# Side-chain changes in a nanobody against an ACB domain-containing protein

Target, an ACB domain-containing protein: MPSDAFEAAATKAKTLKDATNDQLLELYALYKQATIGDCNTSRPGMFDPKGGYKWDSWNKKKGISQAEAEKQYIAYVDSLFA

Starting nanobody (numbered sequentially, not by an antibody scheme): EVQLVESGGGVVQPGGSLRLSCAASGFTGSPLAMYWYRQAAGIERELIASITDDGITKYVDSVKGRFTISRDNSENTMYLQMNSLRAEDTGLYYCASIRLKIREEIVIEQYWGQGTLVTVSS

Here is the predicted structure of the unmutated complex.
């Protein structure tokens, strides 16, 4: 179950305006690691233009606990507004 | 609104060259990646080349060494230089691009152009 602080950070992230592609992928990866945990799907094929970017970013978080990913997500969102 | 417009297609002899362009508009930043697909008659559309926003390129084996993908991020334009063209390169060439967006979660949106025709014949 996501915490109130995590939900607040997710809502705050929706107001971002000029995030780079790398920043958006990091937000995605931490969100998935926090809500699901380690990447549990197969990597999409090399020529799936959408799946590889998100899968790779999520898979890089493997081993981070859901609770730790939650903390990192909140901190990362805050850092984008600092 | 995102739009992709291809140009540069035409009729060329075997061994010849063509340069395709794909102009992207409606993006607020750089697309995450851009792609060239081609479709020959009676065959499914196939991805042939890709380029990321930081310039990493990939090609299918059938075009490696003959085709070069590039992009000009200042104009959000992608190019495909096609050399040593063969009859089997004949087809409709599509530009595609993707971007990341924030909604309830981060999503990838994909956009397509209408295609430009390349005919390689004697």
């Amino acid at each position: 179950m996501p915490s109130d602080a995590f939900e607040a950070a997710a809502t705050k992230a929706k107001t971002l305006k000029d995030a780079t592609n790398d920043q958006l992928l990091e937000l995605y990866a931490l969100y998935k690691q926090a809500t699901i945990g380690d990447c549990n799907t197969s990597r999409p094929g090399m020529f799936d233009p959408k799946g590889g970017y998100k899968w790779d970013s999520w898979n890089k978080k493997k081993g981070i606990s859901q609770a730790e990913a939650e903390k990192q997500y909140i901190a990362y969102v805050d850092s984008l507004f600092a | 609104e995102v739009q992709l417009v291809e140009s540069g297609g035409g009729v060329v002899q075997p061994g010849g060259s063509l340069r395709l362009s794909c102009a992207a508009s409606g993006f607020t930043g750089s697309p995450l990646a851009m792609y060239w697909y081609r479709q020959a008659a009676g065959i499914e559309r196939e991805l042939i080349a890709s380029i990321t926003d930081d310039g990493i390129t990939k090609y299918v084996d059938s075009v490696k060494g003959r085709f070069t993908i590039s992009r000009d991020n200042s104009e959000n334009t992608m190019y495909l230089q096609m050399n040593s063209l063969r009859a089997e390169d004949t087809g409709l060439y599509y530009c595609a691009s993707i971007r990341l967006k924030i909604r309830e979660e981060i999503v990838i949106e994909q956009y397509w152009g209408q295609g430009t025709l390349v005919t390689v014949s004697s």

All structures and binding changes described here are computational predictions, not experimental observations.

1. S30→I/I102→L left predicted binding about the same as for the starting design. In the binder's CDR1, S30 had only grazed target N21, whereas I30 made a backbone hydrogen bond to it. In CDR3, I102 had rested against target A13, K14, L16 and L24, and the differently branched leucine kept only K14. A gain may have offset a loss, or neither may have mattered much. The starting design remained the running best.

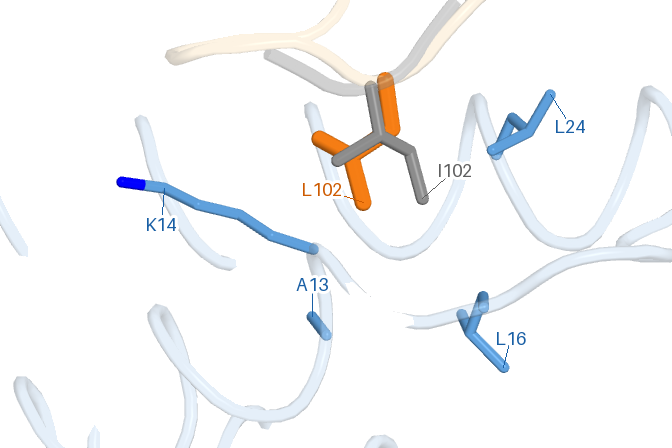
I102→L beside target A13, K14, L16 and L24, with the old side chain in gray, the new one in orange and target residues in blue. Dashes in these pictures mark polar contacts in a single prediction; the discussion ignores those that don't recur across predictions.

2. E104→N ranked about level with the running best. The CDR3 glutamate had formed a salt bridge with target K14, which the shorter, neutral asparagine hardly reached. The charge pair therefore seemed dispensable, at least with a polar replacement, as is common when water competes for both charges. The change was not kept.

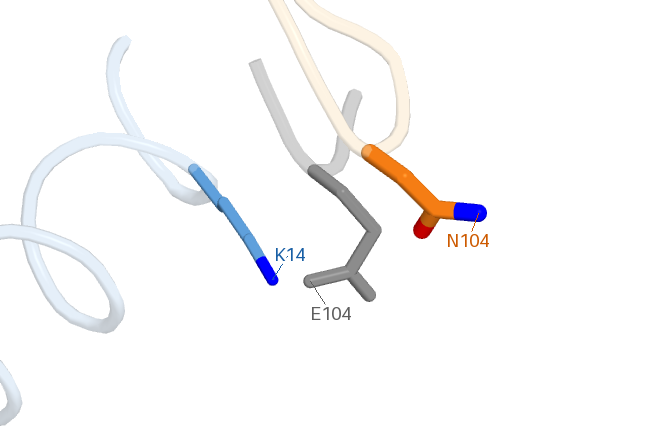
E104→N next to target K14.

3. Y35→F/L100→H was strongly disfavored by the calculation. Binder Y35 had lain against target P49, and binder L100 against the helix residues N21, L24 and L25. The variant could not be placed reliably on the target, so there were no new contacts to inspect. A polar ring facing two leucines seemed a likelier problem than a lost hydroxyl, but the changes were not separated.

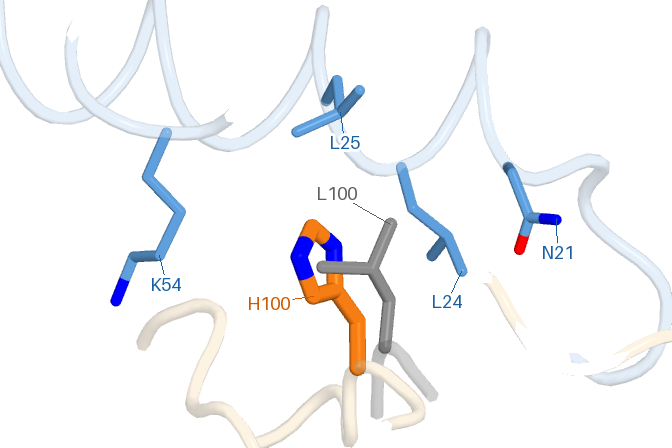
L100→H among target N21, L24, L25 and K54.

4. K101→V was a better predicted binder and became the running best. Neither lysine nor valine at this CDR3 position made a consistent contact with the target, so the contacts did not explain the gain. Valine's preference for extended backbones may have helped shape the loop.

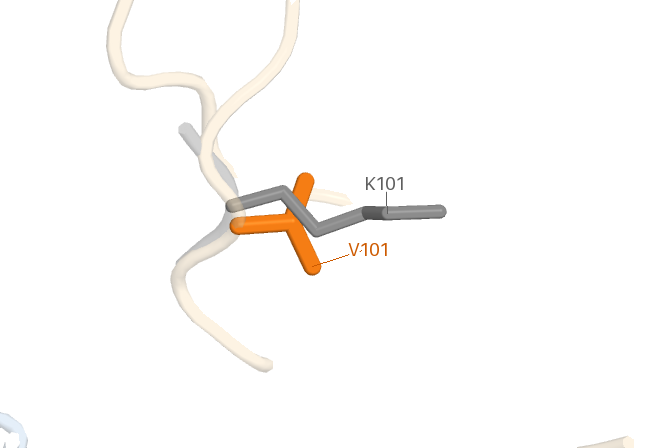
K101→V, with no target residue near enough to be drawn.

5. With P31→S/Y35→N, predicted binding was essentially unchanged, and neither change was kept. Binder S31 formed a backbone hydrogen bond to target N21, which proline had only brushed, while N35 gave up most of the tyrosine's contact with target P49. Elsewhere, binder I108 gained a backbone hydrogen bond to target K50, and binder I98 and I102 lost their packing with target Y53 and L16, respectively. The ring at 35 appeared replaceable, although the new bonds may have masked a cost.

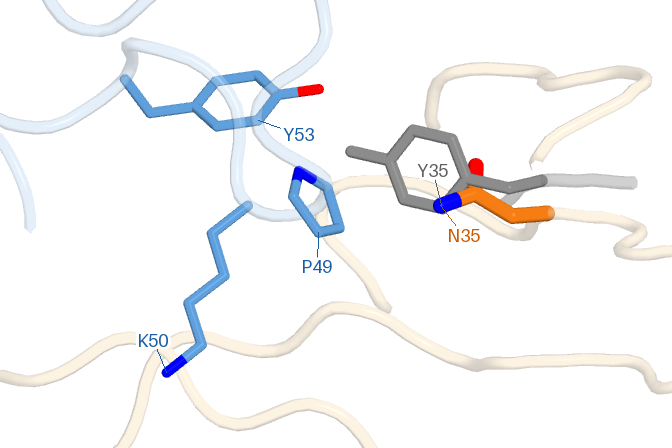
Y35→N near target P49, K50 and Y53.

6. I98→V/I102→A ranked lower than the running best. Binder I98 had leaned on target Y53, but valine only skimmed K50. Binder I102 had covered target K14, L16 and L24, while alanine kept just a faint contact with L24. Both truncations removed nonpolar surface from the interface, and either could have caused the drop.

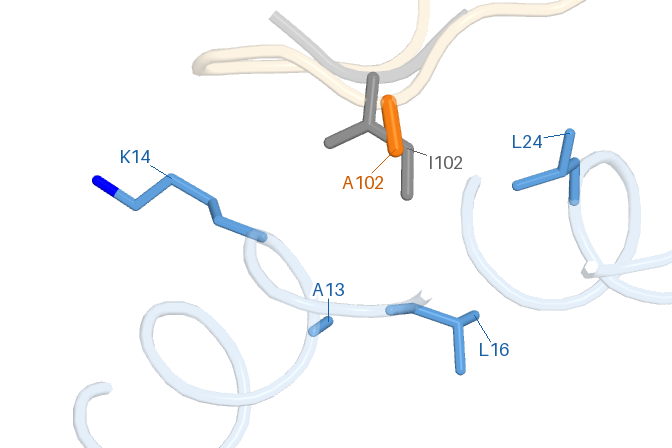
I102→A facing target A13, K14, L16 and L24.

7. P31→L/A33→Y was predicted to weaken binding greatly, and gave no dependable binding geometry. Binder P31 had been at the fringe of target N21, while A33 had sat directly against the ring of target Y53. A tyrosine probably could not fit where a methyl group had been, though losing the proline could also have altered CDR1.

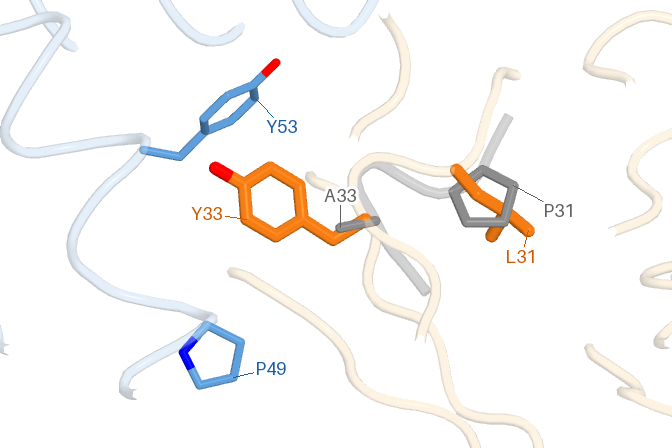
A33→Y and P31→L with target P49 and Y53.

8. T52→S/L100→A was favored by the calculation, and both changes joined V101 in the running best. Binder residue 52 stayed marginal to target Y53. Where L100 had pressed against target N21, L24 and L25, alanine kept the L24 contact and made a backbone hydrogen bond to N21. Binder L32 picked up target L25, although binder D53 lost its hydrogen bond to N21 and I102 lost target L16. The smaller residue at 100 may have let the backbone approach the helix, but a contribution from S52 could not be excluded.

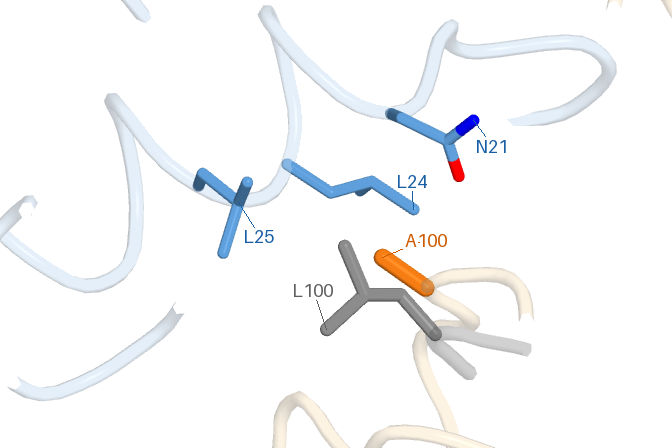
L100→A against target N21, L24 and L25.

9. S30→H/L32→S was a far poorer predicted binder, with no trustworthy placement on the target. In the running best, S30 made a backbone hydrogen bond to target N21, and L32 spanned target N21, L25 and Y53. Since position 30 had accepted isoleucine in variant 1, suspicion fell mainly on replacing the bridging leucine with a small polar group.

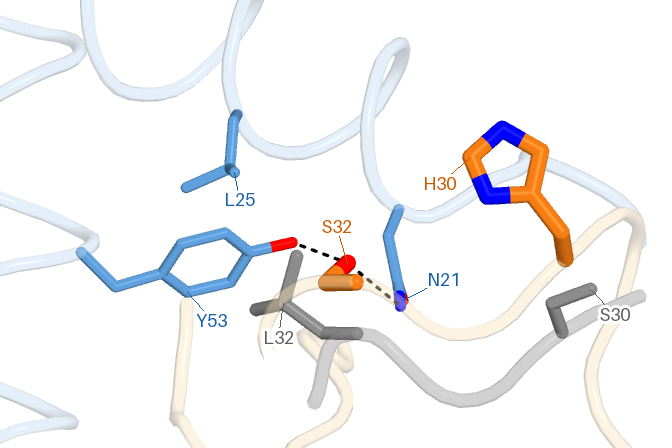
L32→S and S30→H beside target N21, L25 and Y53.

10. For I108→S/Q110→D, predicted binding was sharply reduced, and the arrangement of the complex was uncertain. Binder I108 had lain along target K50 and K54, while Q110 had scarcely met K50. Lysines offer a hydrocarbon stem as well as a charge, and serine would cover those stems poorly. Adding an acid nearby evidently did not rescue the pair, and may have done harm of its own.

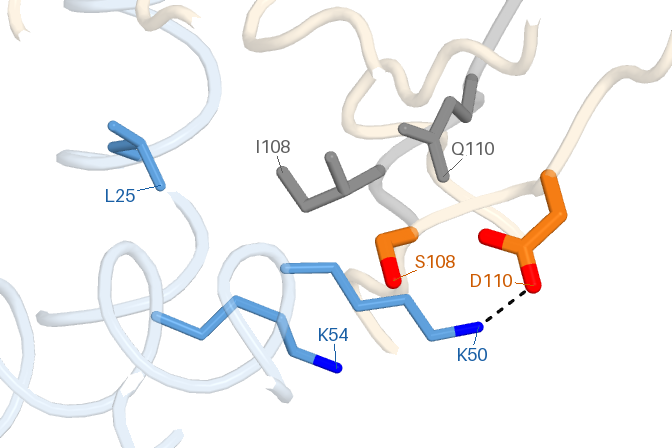
I108→S and Q110→D with target L25, K50 and K54.

11. R99→T/I106→F ranked far lower and could not be docked convincingly. Binder R99 had made only glancing contact with target N21. I106, however, had nestled against target L24, L27 and Y28 and made a backbone hydrogen bond to K54. A rigid phenyl ring may have been too large for that hydrophobic site, although the arginine could have had a role in the loop.

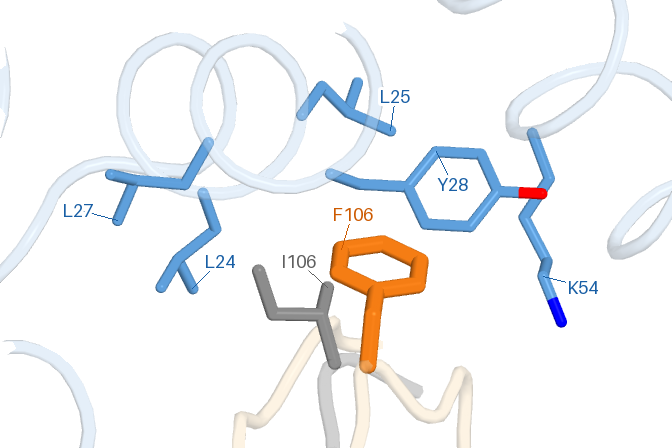
I106→F among target L24, L25, L27, Y28 and K54.

12. A33→G/I106→V ranked higher and was carried forward as the running best. Binder G33 exchanged alanine's packing against target Y53 for a backbone hydrogen bond. The binder's D53 also gained packing and hydrogen bonds with that tyrosine. V106 let go of target L27 but retained L24, Y28 and the backbone bond to K54. Removing the methyl at 33 plausibly let the tyrosine settle against CDR1 and CDR2, though neither change was tested alone.

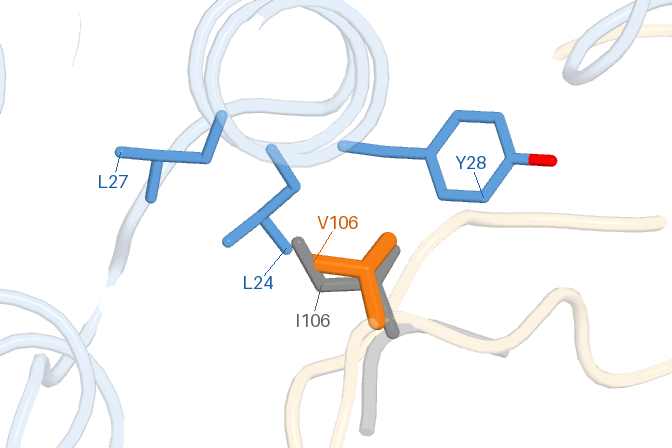
I106→V facing target L24, L27 and Y28.

13. The calculation heavily disfavored Q110→Y. The binder's glutamine had been at the edge of target P49 and K50. Tyrosine packed against K50, and binder I108 gained a backbone hydrogen bond to the same lysine. However, binder G33 and D53 lost their hydrogen bonds to target Y53, with a backbone bond from binder L32 appearing instead. The extra local contact seemed to come at the price of a shifted fit around the target's tyrosine.

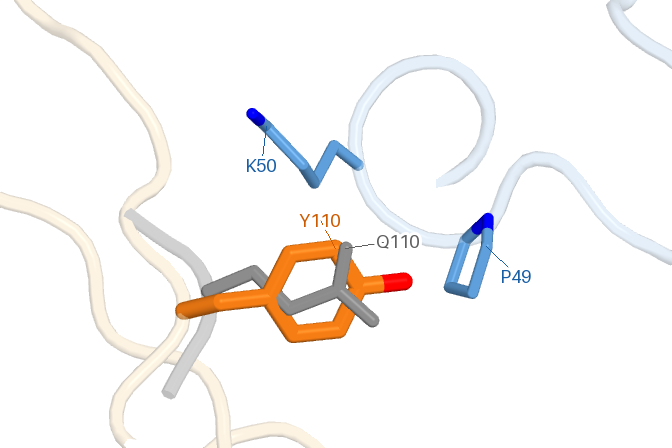
Q110→Y next to target P49 and K50.

14. R103→E/V106→E was predicted to weaken binding severely, and no reliable complex emerged. Binder R103 had only brushed target K14, whereas V106 had held target L24 and Y28 and bonded through the backbone to K54. The cost of burying a carboxylate in that nonpolar site was the likelier explanation, though the charge reversal at 103 was not tested separately.

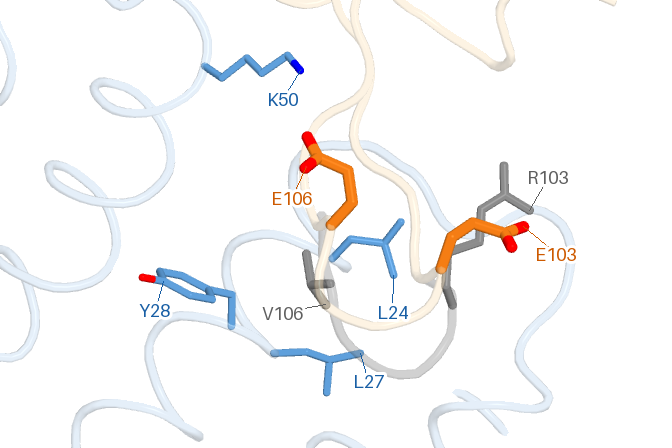
V106→E and R103→E laid onto the earlier design's pose, with target L24, L27, Y28 and K50.

15. G33→I/V106→Y ranked far below the running best, and its position on the target was unresolved. Binder G33 had hydrogen-bonded to target Y53, and V106 had fitted against target L24 and Y28. Both changes added bulk at close contacts, so crowding at either was plausible, in line with variants 7 and 11.

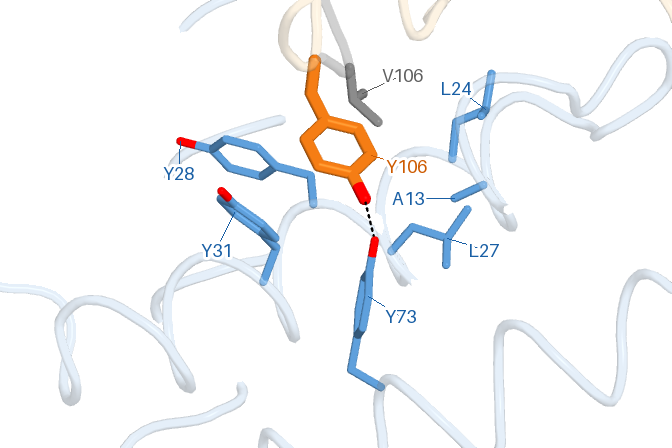
V106→Y among target A13, L24, L27, Y28, Y31 and Y73.

16. L32→H/D53→I made a much poorer predicted binder, without a well-defined binding mode. Isoleucine removed the binder aspartate's potentially repulsive charge near target D22, but also removed a side chain able to hydrogen-bond to target Y53. Histidine put a polar ring where L32 had contacted target N21, L25 and Y53. Either loss could have outweighed any electrostatic relief.

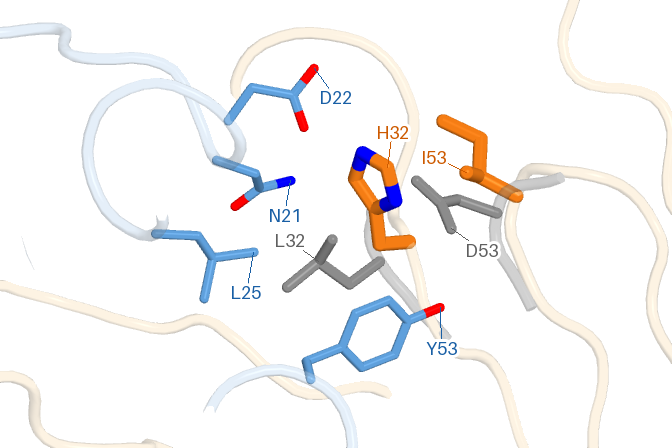
L32→H and D53→I laid onto the earlier design's pose, with target N21, D22, L25 and Y53.

17. With L32→F/Y35→F, predicted binding was greatly reduced. The packing partners stayed the same: target N21, L25 and Y53 for binder residue 32, and target P49 for residue 35. Yet binder G33 and D53 lost their hydrogen bonds to target Y53, as in variant 13. The larger residue at 32 may have displaced that ring, but Y35→F had also been present in variant 3 and could not be cleared.

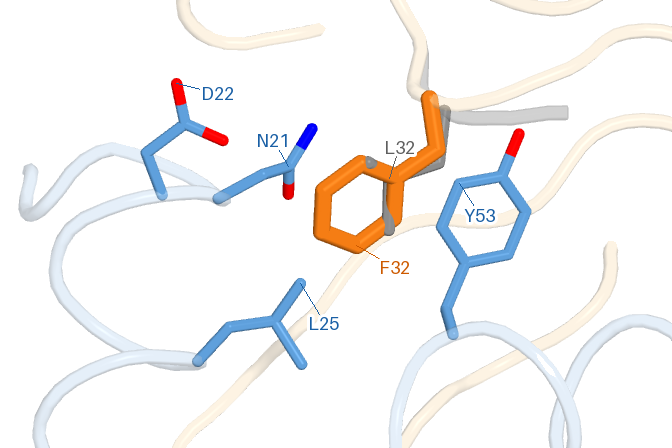
L32→F beside target N21, D22, L25 and Y53.

18. G33→V/V106→K was strongly disfavored, and the calculation found no credible orientation for it. Valine added a branched side chain where the binder's backbone had met target Y53. Lysine brought length and charge to the site formed by target L24 and Y28. Together with variant 14, this suggested that neither charge suited position 106, although both came with a second change.

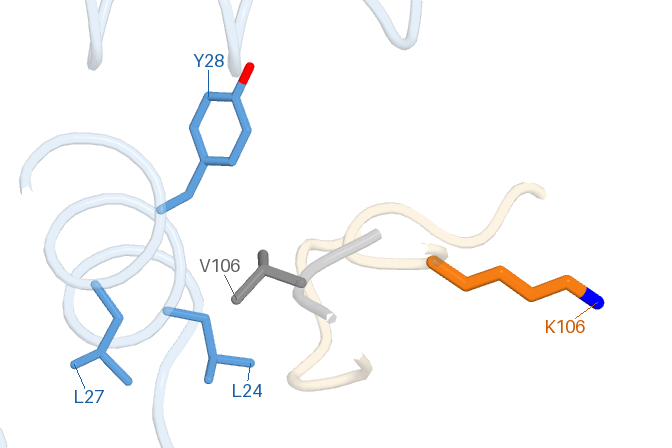
V106→K laid onto the earlier design's pose, with target L24, L27 and Y28.

19. E104→V was a poorer predicted binder than the running best. The salt bridge to target K14 gave way to a slight touch, binder V60 lost its contact with target F47, and binder I98 gained one with target K50. Asparagine had lost the same bridge without penalty in variant 2, so charge alone was an unlikely explanation. Valine's nonpolar, branched shape may have suited the position less, or the bridge may have mattered more in this later background.

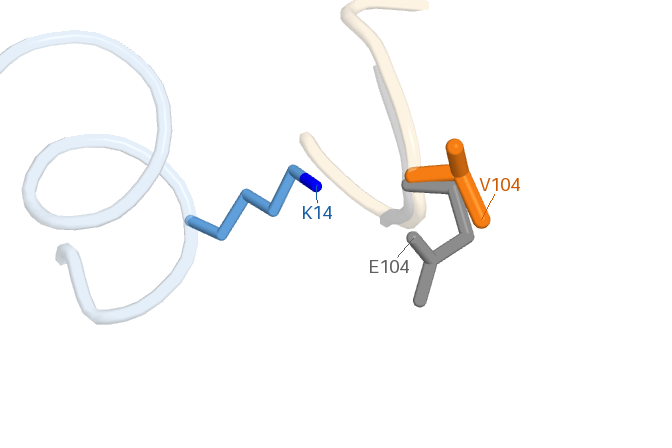
E104→V next to target K14.

The best design overall was variant 12, carrying A33→G/T52→S/L100→A/K101→V/I106→V. It ranked far higher than the start, and its interface was predicted with moderate confidence.

Its sequence: EVQLVESGGGVVQPGGSLRLSCAASGFTGSPLGMYWYRQAAGIERELIASISDDGITKYVDSVKGRFTISRDNSENTMYLQMNSLRAEDTGLYYCASIRAVIREEVVIEQYWGQGTLVTVSS

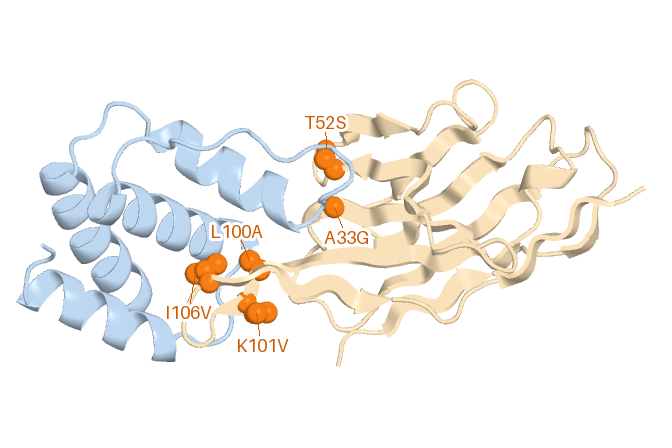
The whole final complex, with the target in pale blue, the binder in pale orange and side chains that differ from the start as orange spheres.

Against this target, the predictions favored a close fit around target Y53 and the helix bearing N21, L24 and L25. On the binder, that meant leucine at 32 to span the two, glycine at 33 and aspartate at 53 to hydrogen-bond with the tyrosine, and backbone bonds to N21 from S30 and a small residue at 100. In CDR3 they favored aliphatic side chains: I102 against target A13, K14 and L24, V106 against L24 and Y28, and I108 along K50 and K54. Valine at 101 helped without a steady contact, and a polar residue was preferred at 104. Binder Y35, L47, K58 and V60 covered the target loop containing M46, F47 and P49, though their importance was less clear.

The predictions argued against bulk at binder position 33, rings or charges at 106, polar or aromatic replacements at 32, tyrosine at 110, and trimming the isoleucines at 98, 102 and 108. Apart from tyrosine at 110, these warnings came from paired changes, so they remain inferences about the individual positions.